The target was an anti-sigma regulatory factor, a Ser/Thr protein kinase from Actinomycetes, possibly represented here by a single domain. Its binding site lay mostly on beta strands and their adjoining loops.

Target sequence: MTPSERSHASTGGEPAGGWHALDLVPTAPDTGKVRRWTEAVLANLHEDDLVDVLLVVTELVSNVYDHASFPARLKLRRSTDPCLVAVVTEDASPAAPRLKQSTPDSVRSRGMVIVDRLSRRWGVARQAVGKRVWAVVPCPTTS

Starting minibinder, 67 residues: QDWDYYVRKLKDDDDNPSLYEMTFEREDEDGEEIDYTFPFEAKNDEEIEKAREYGLYLIDMLEENAR

The binder's third strand paired backbone to backbone with target Val124 and Arg126, while its helix lay against target Arg120, Arg121, Trp134 and Val136. All structures and binding outcomes described here were computed, and none was measured in a laboratory.

The first variant changed binder Asp35 to Glu and Tyr54 to Phe, and predicted binding rose above that of the start. Glu35 kept the backbone hydrogen bond and salt bridge to target Arg126, and Phe54 still lay against target Arg120 and Arg121. Such similar contacts did not explain the gain. Both mutations were carried into the working design.

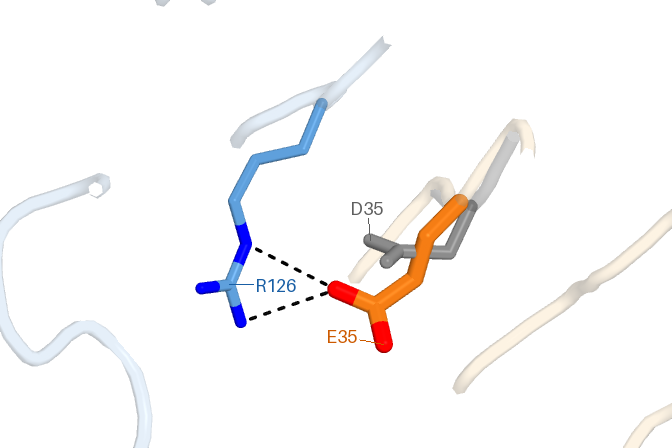
Asp35 to Glu beside target Arg126, with the old side chain in gray, the new one in orange and target residues in blue. These views use one predicted model apiece and draw its polar contacts as dashes; the description keeps to bonds found in a majority of the models.

With Met61 to Trp and Ala66 to Gln, the modelled interface was likely better than the working design's. Met61 had rested on target Arg77, whereas the broad indole also reached target Arg78, Ser79, Leu84, Ala86 and Val136. In the binder's tail, Gln66 replaced a glancing contact with packing against target Trp19 and Arg132 and a hydrogen bond to Lys75. Either mutation could have helped by covering more surface, and both were kept.

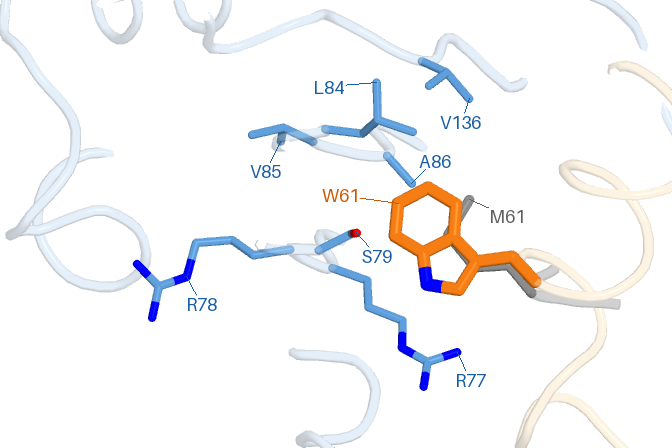
Met61 to Trp among target Arg77, Ser79, Leu84, Ala86 and Val136.

Trp61 to Asp with Asn65 to Phe was predicted to reduce affinity greatly. Asp61 formed a salt bridge with target Arg77 and Phe65 settled against target Trp19 and Arg77, but the indole's packing vanished and the binder shifted. The new contacts apparently could not replace it.

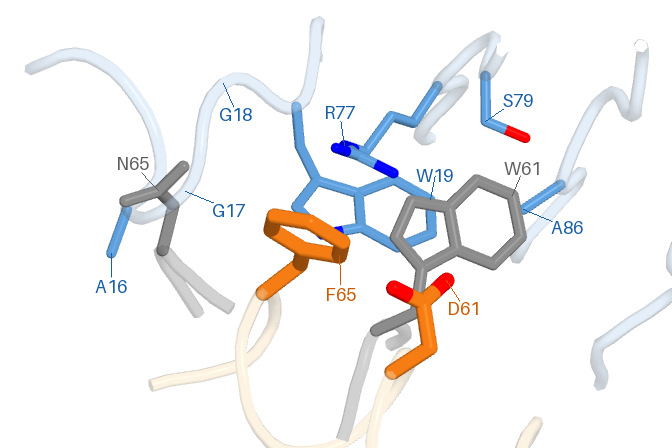
Trp61 to Asp and Asn65 to Phe near target Trp19, Arg77 and Ala86.

Ile34 to Val with Phe38 to Glu seemed, in the model, to hurt binding. Val34 preserved the contact with target Gln127. Glu38 stayed against target Arg121 and Trp134 and added a salt bridge to the arginine, but partly burying a carboxylate where an aromatic ring had sat may have cost more than that bridge returned.

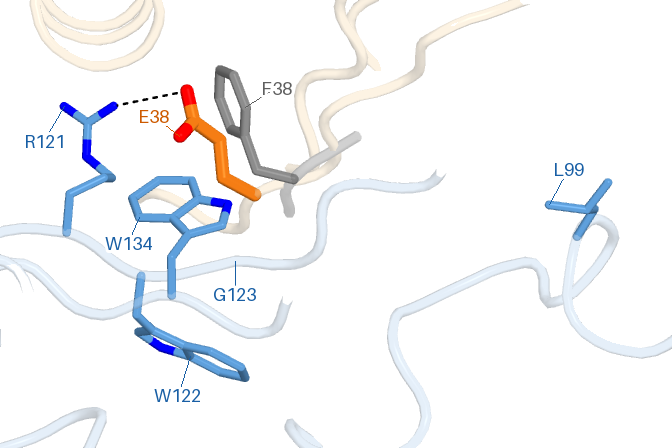
Phe38 to Glu beside target Arg121 and Trp134.

In terms of predicted binding, Thr37 to Ser with Leu58 to Val was neither a gain nor a loss. Ser37 maintained the pairing with target Val124, which ran through the backbone. On the helix, Val58 exchanged target Arg121 for Trp134 and held on to Val136, so a smaller nonpolar residue appeared adequate. Neither mutation was adopted.

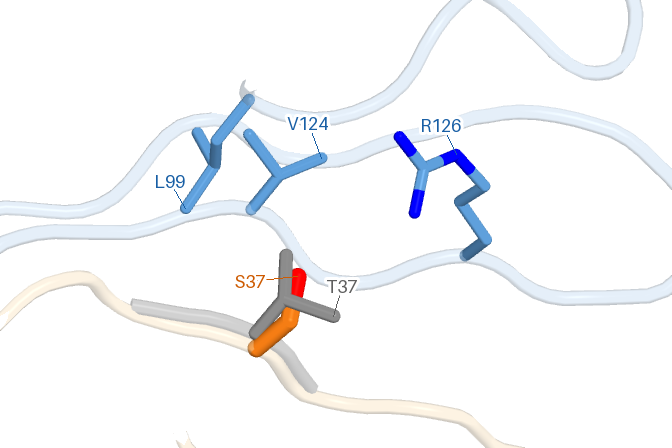
Thr37 to Ser near target Leu99, Val124 and Arg126.

The variant carrying Glu33 to His and Glu35 to Asp roughly kept the computed strength of the working design. Position 33 only grazed the target with either side chain. Asp35 restored a salt bridge to target Arg126 that Glu35 no longer made by this stage, without evident benefit, and the working design stood.

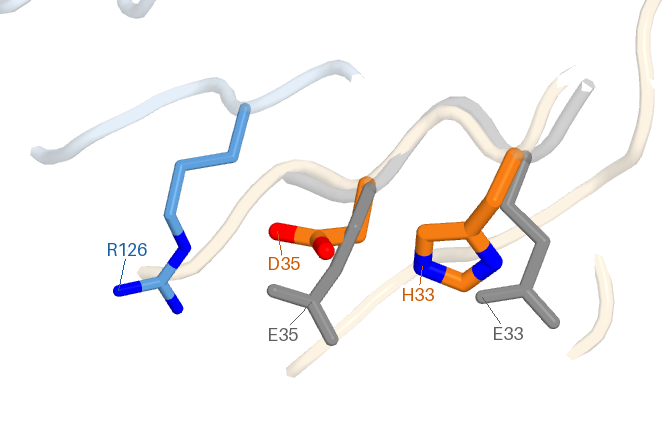
Glu35 to Asp and Glu33 to His with target Arg126.

After Leu19 to Phe and Thr37 to Met, modelled binding stayed about level. Phe19 met target Pro104 as the leucine had. Met37 retained the strand pairing and reached target Arg98, while binder Ile34 lost touch with target Gln127. The added bulk brought no clear advantage and was not kept.

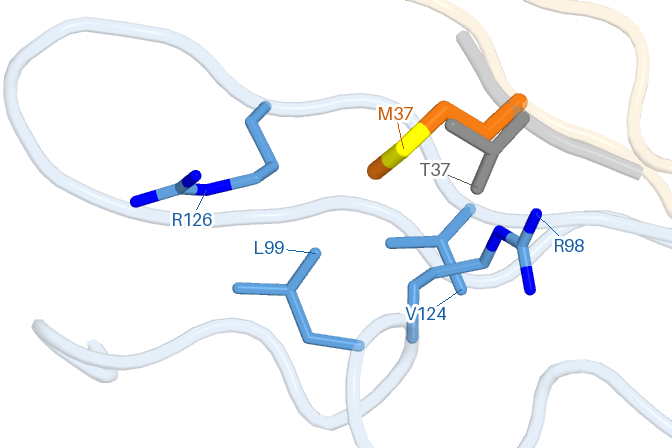
Thr37 to Met near target Arg98, Leu99 and Val124.

The interface predicted for Glu21 to Met with Trp61 to Ser was likely far worse than that of the working design. Met21 gave up the contact with target Leu99, and Ser61 offered only a hydrogen bond to target Arg77. Uncovering the nonpolar patch at target Leu84, Ala86 and Val136 was plausibly the larger cost.

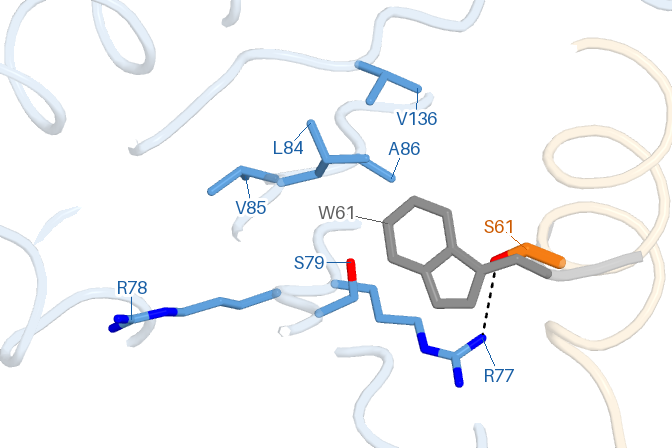
Trp61 to Ser facing target Arg77, Leu84, Ala86 and Val136.

Ile34 to His with Tyr36 to Ile came out of the calculation as strongly affinity-reducing. His34 merely brushed target Gln127, where isoleucine had packed. Ile36 still touched target Ala125 and Trp134, but lacked the tyrosine's ring and its hydrogen bond to target Arg132. Both losses may have loosened the third strand's hold.

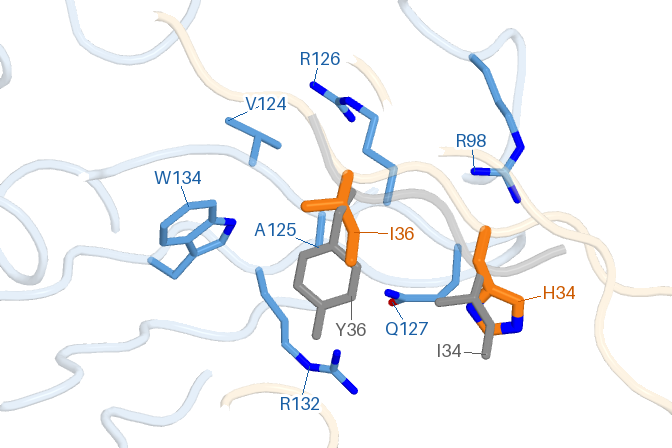
Tyr36 to Ile and Ile34 to His near target Ala125, Gln127, Arg132 and Trp134.

Glu21 to Val with Trp61 to Gln appeared to hurt predicted binding badly. Position 21 switched from target Leu99 to Pro104. Gln61 hydrogen-bonded to target Arg77 without reproducing the indole's packing, and binder Glu64 and Gln66 lost contacts with target Trp19, Gln66 also with Lys75. A longer polar side chain thus seemed another poor substitute for tryptophan.

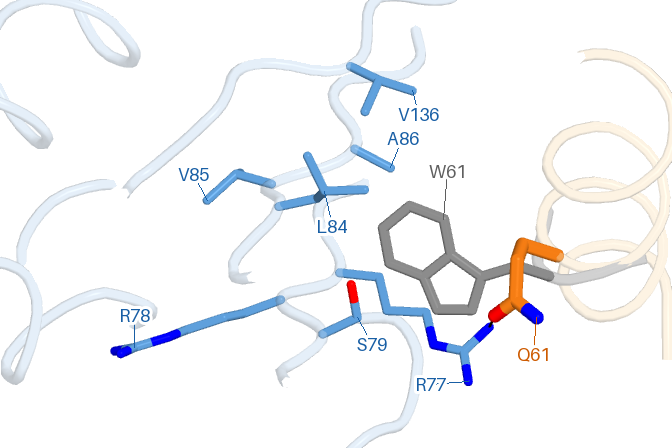
Trp61 to Gln facing target Arg77, Leu84, Ala86 and Val136.

For expected binding, Leu10 to Ser with Phe38 to Trp was a large step backward. Ser10 lost only a faint contact with target Thr103, and Trp38 lay against target Arg121 and Trp134 just as phenylalanine had. Binder Leu19 also left target Pro104. These contacts explained little, although the larger ring may have fitted poorly.

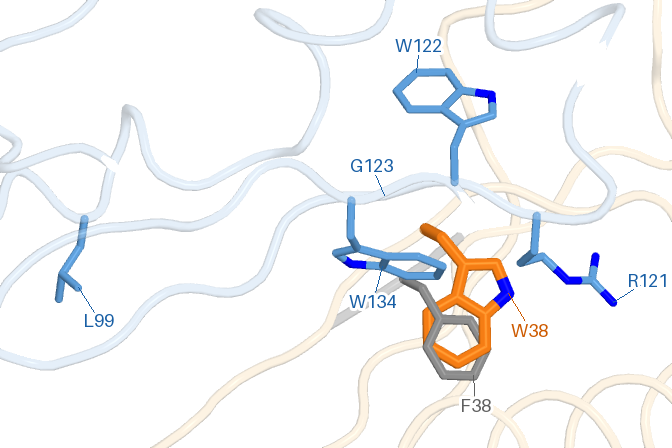
Phe38 to Trp beside target Arg121, Gly123 and Trp134.

With Trp61 to Gly and Gln66 to Trp, the modelled interaction lost much of its strength. Gly61 made no lasting target contact, and glycine also tends to destabilize helices. Trp66 retained target Arg132 but lost Trp19 and the hydrogen bond to Lys75, so a tryptophan in the tail did not appear to make up for the one removed.

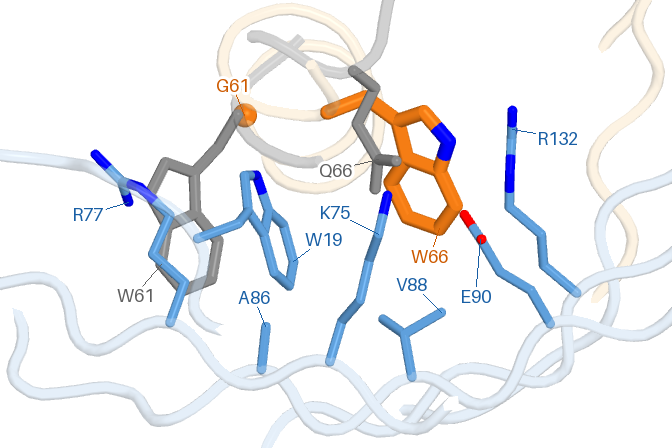
Gln66 to Trp and Trp61 to Gly near target Trp19, Lys75, Arg77 and Arg132.

Glu21 to Asp with Glu64 to Ala moved predicted binding neither up nor down appreciably. The shorter Asp21 no longer reached target Leu99. Ala64 lost the salt bridge to target Arg77 but made backbone hydrogen bonds with that residue and target Trp19. Both glutamates therefore looked dispensable, though they stayed in the working design.

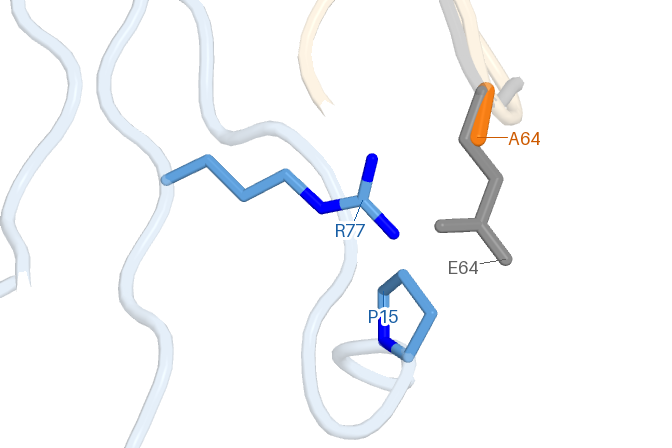
Glu64 to Ala near target Pro15 and Arg77.

Tyr36 to Arg with Phe54 to Met gave a computed interface that was likely much poorer. The binder could not be placed reliably, so its new contacts were unknown. One possible cause was the positive charge introduced where tyrosine had hydrogen-bonded to target Arg132, but removing the ring beside target Arg120 could also have contributed.

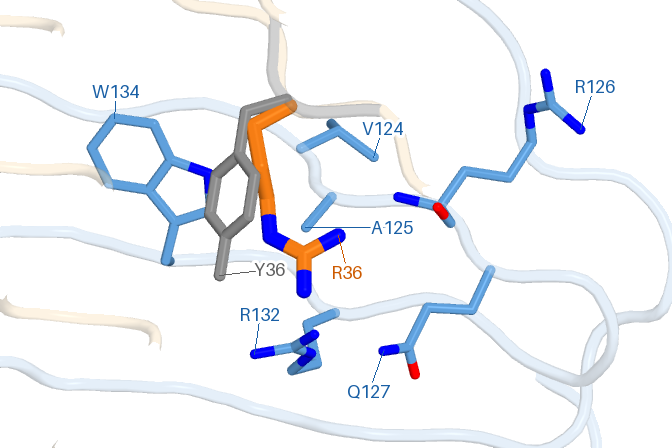
Tyr36 to Arg, laid onto the working design's pose, near target Ala125, Arg132 and Trp134.

Thr37 to Leu with Phe40 to Asp was predicted to lower affinity sharply. Leu37 kept the strand pairing and gained target Leu99, while Asp40 formed a salt bridge with target Arg121, which phenylalanine had scarcely touched. These additions did not account for the drop. Since position 37 had accepted serine and methionine, suspicion fell on the loss of Phe40, which may have supported the binder's own fold.

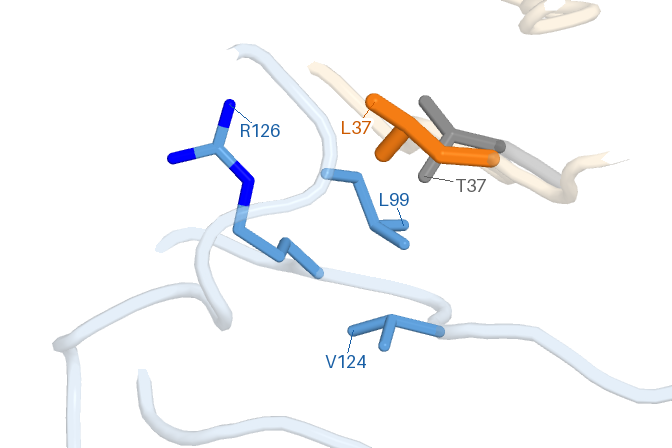
Thr37 to Leu near target Leu99, Val124 and Arg126.

Leu10 to Ser with Lys11 to Ser seemed neutral for modelled binding and was not retained. These loop residues had only skimmed target Thr103 and Pro104, and the serines made no steady contact. Binder Leu19 again left target Pro104. This tolerance pointed to Trp38 as the likely problem in the earlier variant containing Ser10.

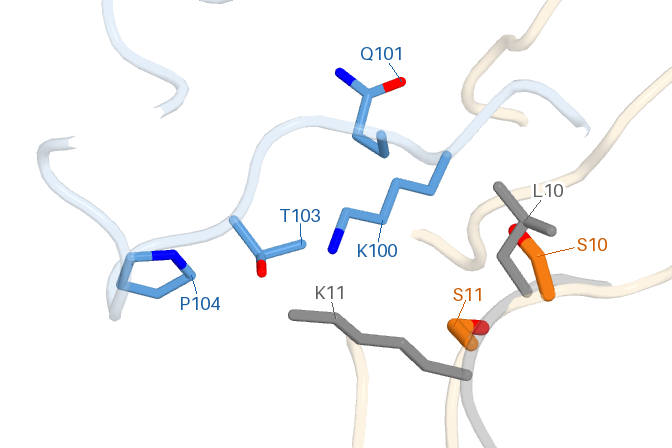
Leu10 to Ser and Lys11 to Ser near target Thr103 and Pro104.

In predicted binding, Ile34 to Tyr with Glu35 to Tyr was a step back from the working design. Tyr34 still rested on target Gln127, and Tyr35 kept the backbone hydrogen bond to target Arg126. The rings found no new partners, and the contacts left the decline unexplained.

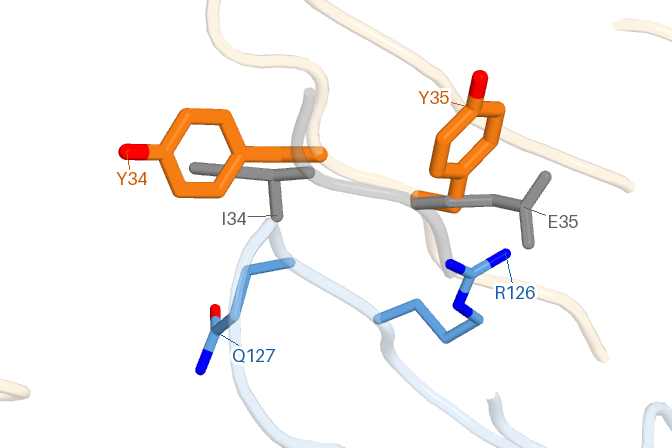
Glu35 to Tyr and Ile34 to Tyr beside target Arg126 and Gln127.

The interaction computed for Phe40 to Tyr with Leu58 to Lys was far weaker than the working design's. No dependable bound arrangement emerged. Leu58 had sat against target Arg121 and Val136, so lysine may have put a positive charge between an arginine and a nonpolar surface, though an effect of Tyr40 could not be excluded.

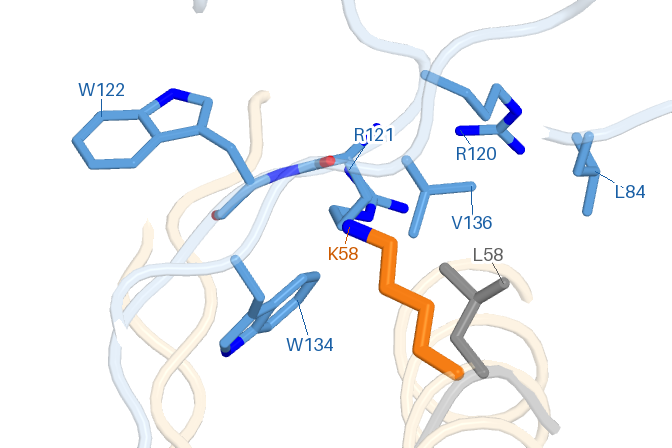
Leu58 to Lys, laid onto the working design's pose, near target Arg121, Trp134 and Val136.

The best design overall was the second variant, which combined Asp35 to Glu, Tyr54 to Phe, Met61 to Trp and Ala66 to Gln. It was predicted to bind far better than the start, with a confidently modelled interface.

Final sequence: QDWDYYVRKLKDDDDNPSLYEMTFEREDEDGEEIEYTFPFEAKNDEEIEKAREFGLYLIDWLEENQR

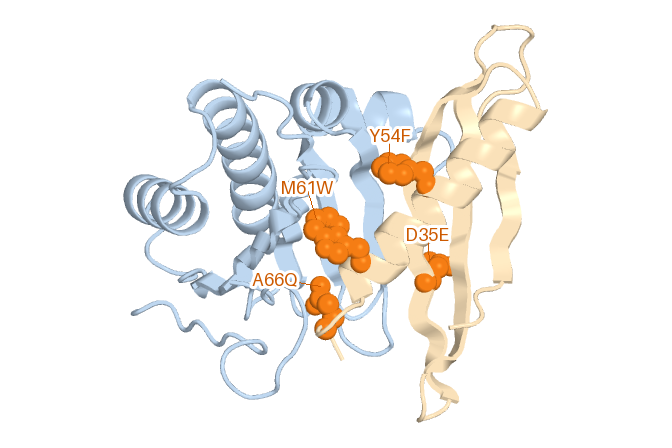
The final complex, with the target in pale blue, the binder in pale orange and side chains that differ from the start as orange spheres.

The predictions favored a binder that paired a strand with target Val124 and Arg126 and covered the neighbouring surface with aromatic and nonpolar side chains. On that strand, they favored Tyr36, packed against target Trp134 and hydrogen-bonded to Arg132, and a ring of phenylalanine's size at position 38. On the helix, they favored Phe54, leucine or valine at 58, and especially Trp61, spread from target Arg77 across Leu84, Ala86 and Val136, with Gln66 in the tail. Every variant that removed Trp61 fared far worse, although each carried a second mutation.

Binder positions 10, 11, 19, 33 and 64 tolerated the substitutions tried, and position 37 accepted serine or methionine. The predictions argued against small or polar residues at 61, tryptophan at 38, paired tyrosines at 34 and 35, and replacing Tyr36 or Phe40. Despite the site's many arginines, they also disfavored trading packing for charge: variants with acids at 38, 40 or 61 each gained a salt bridge, yet all were predicted to bind more weakly.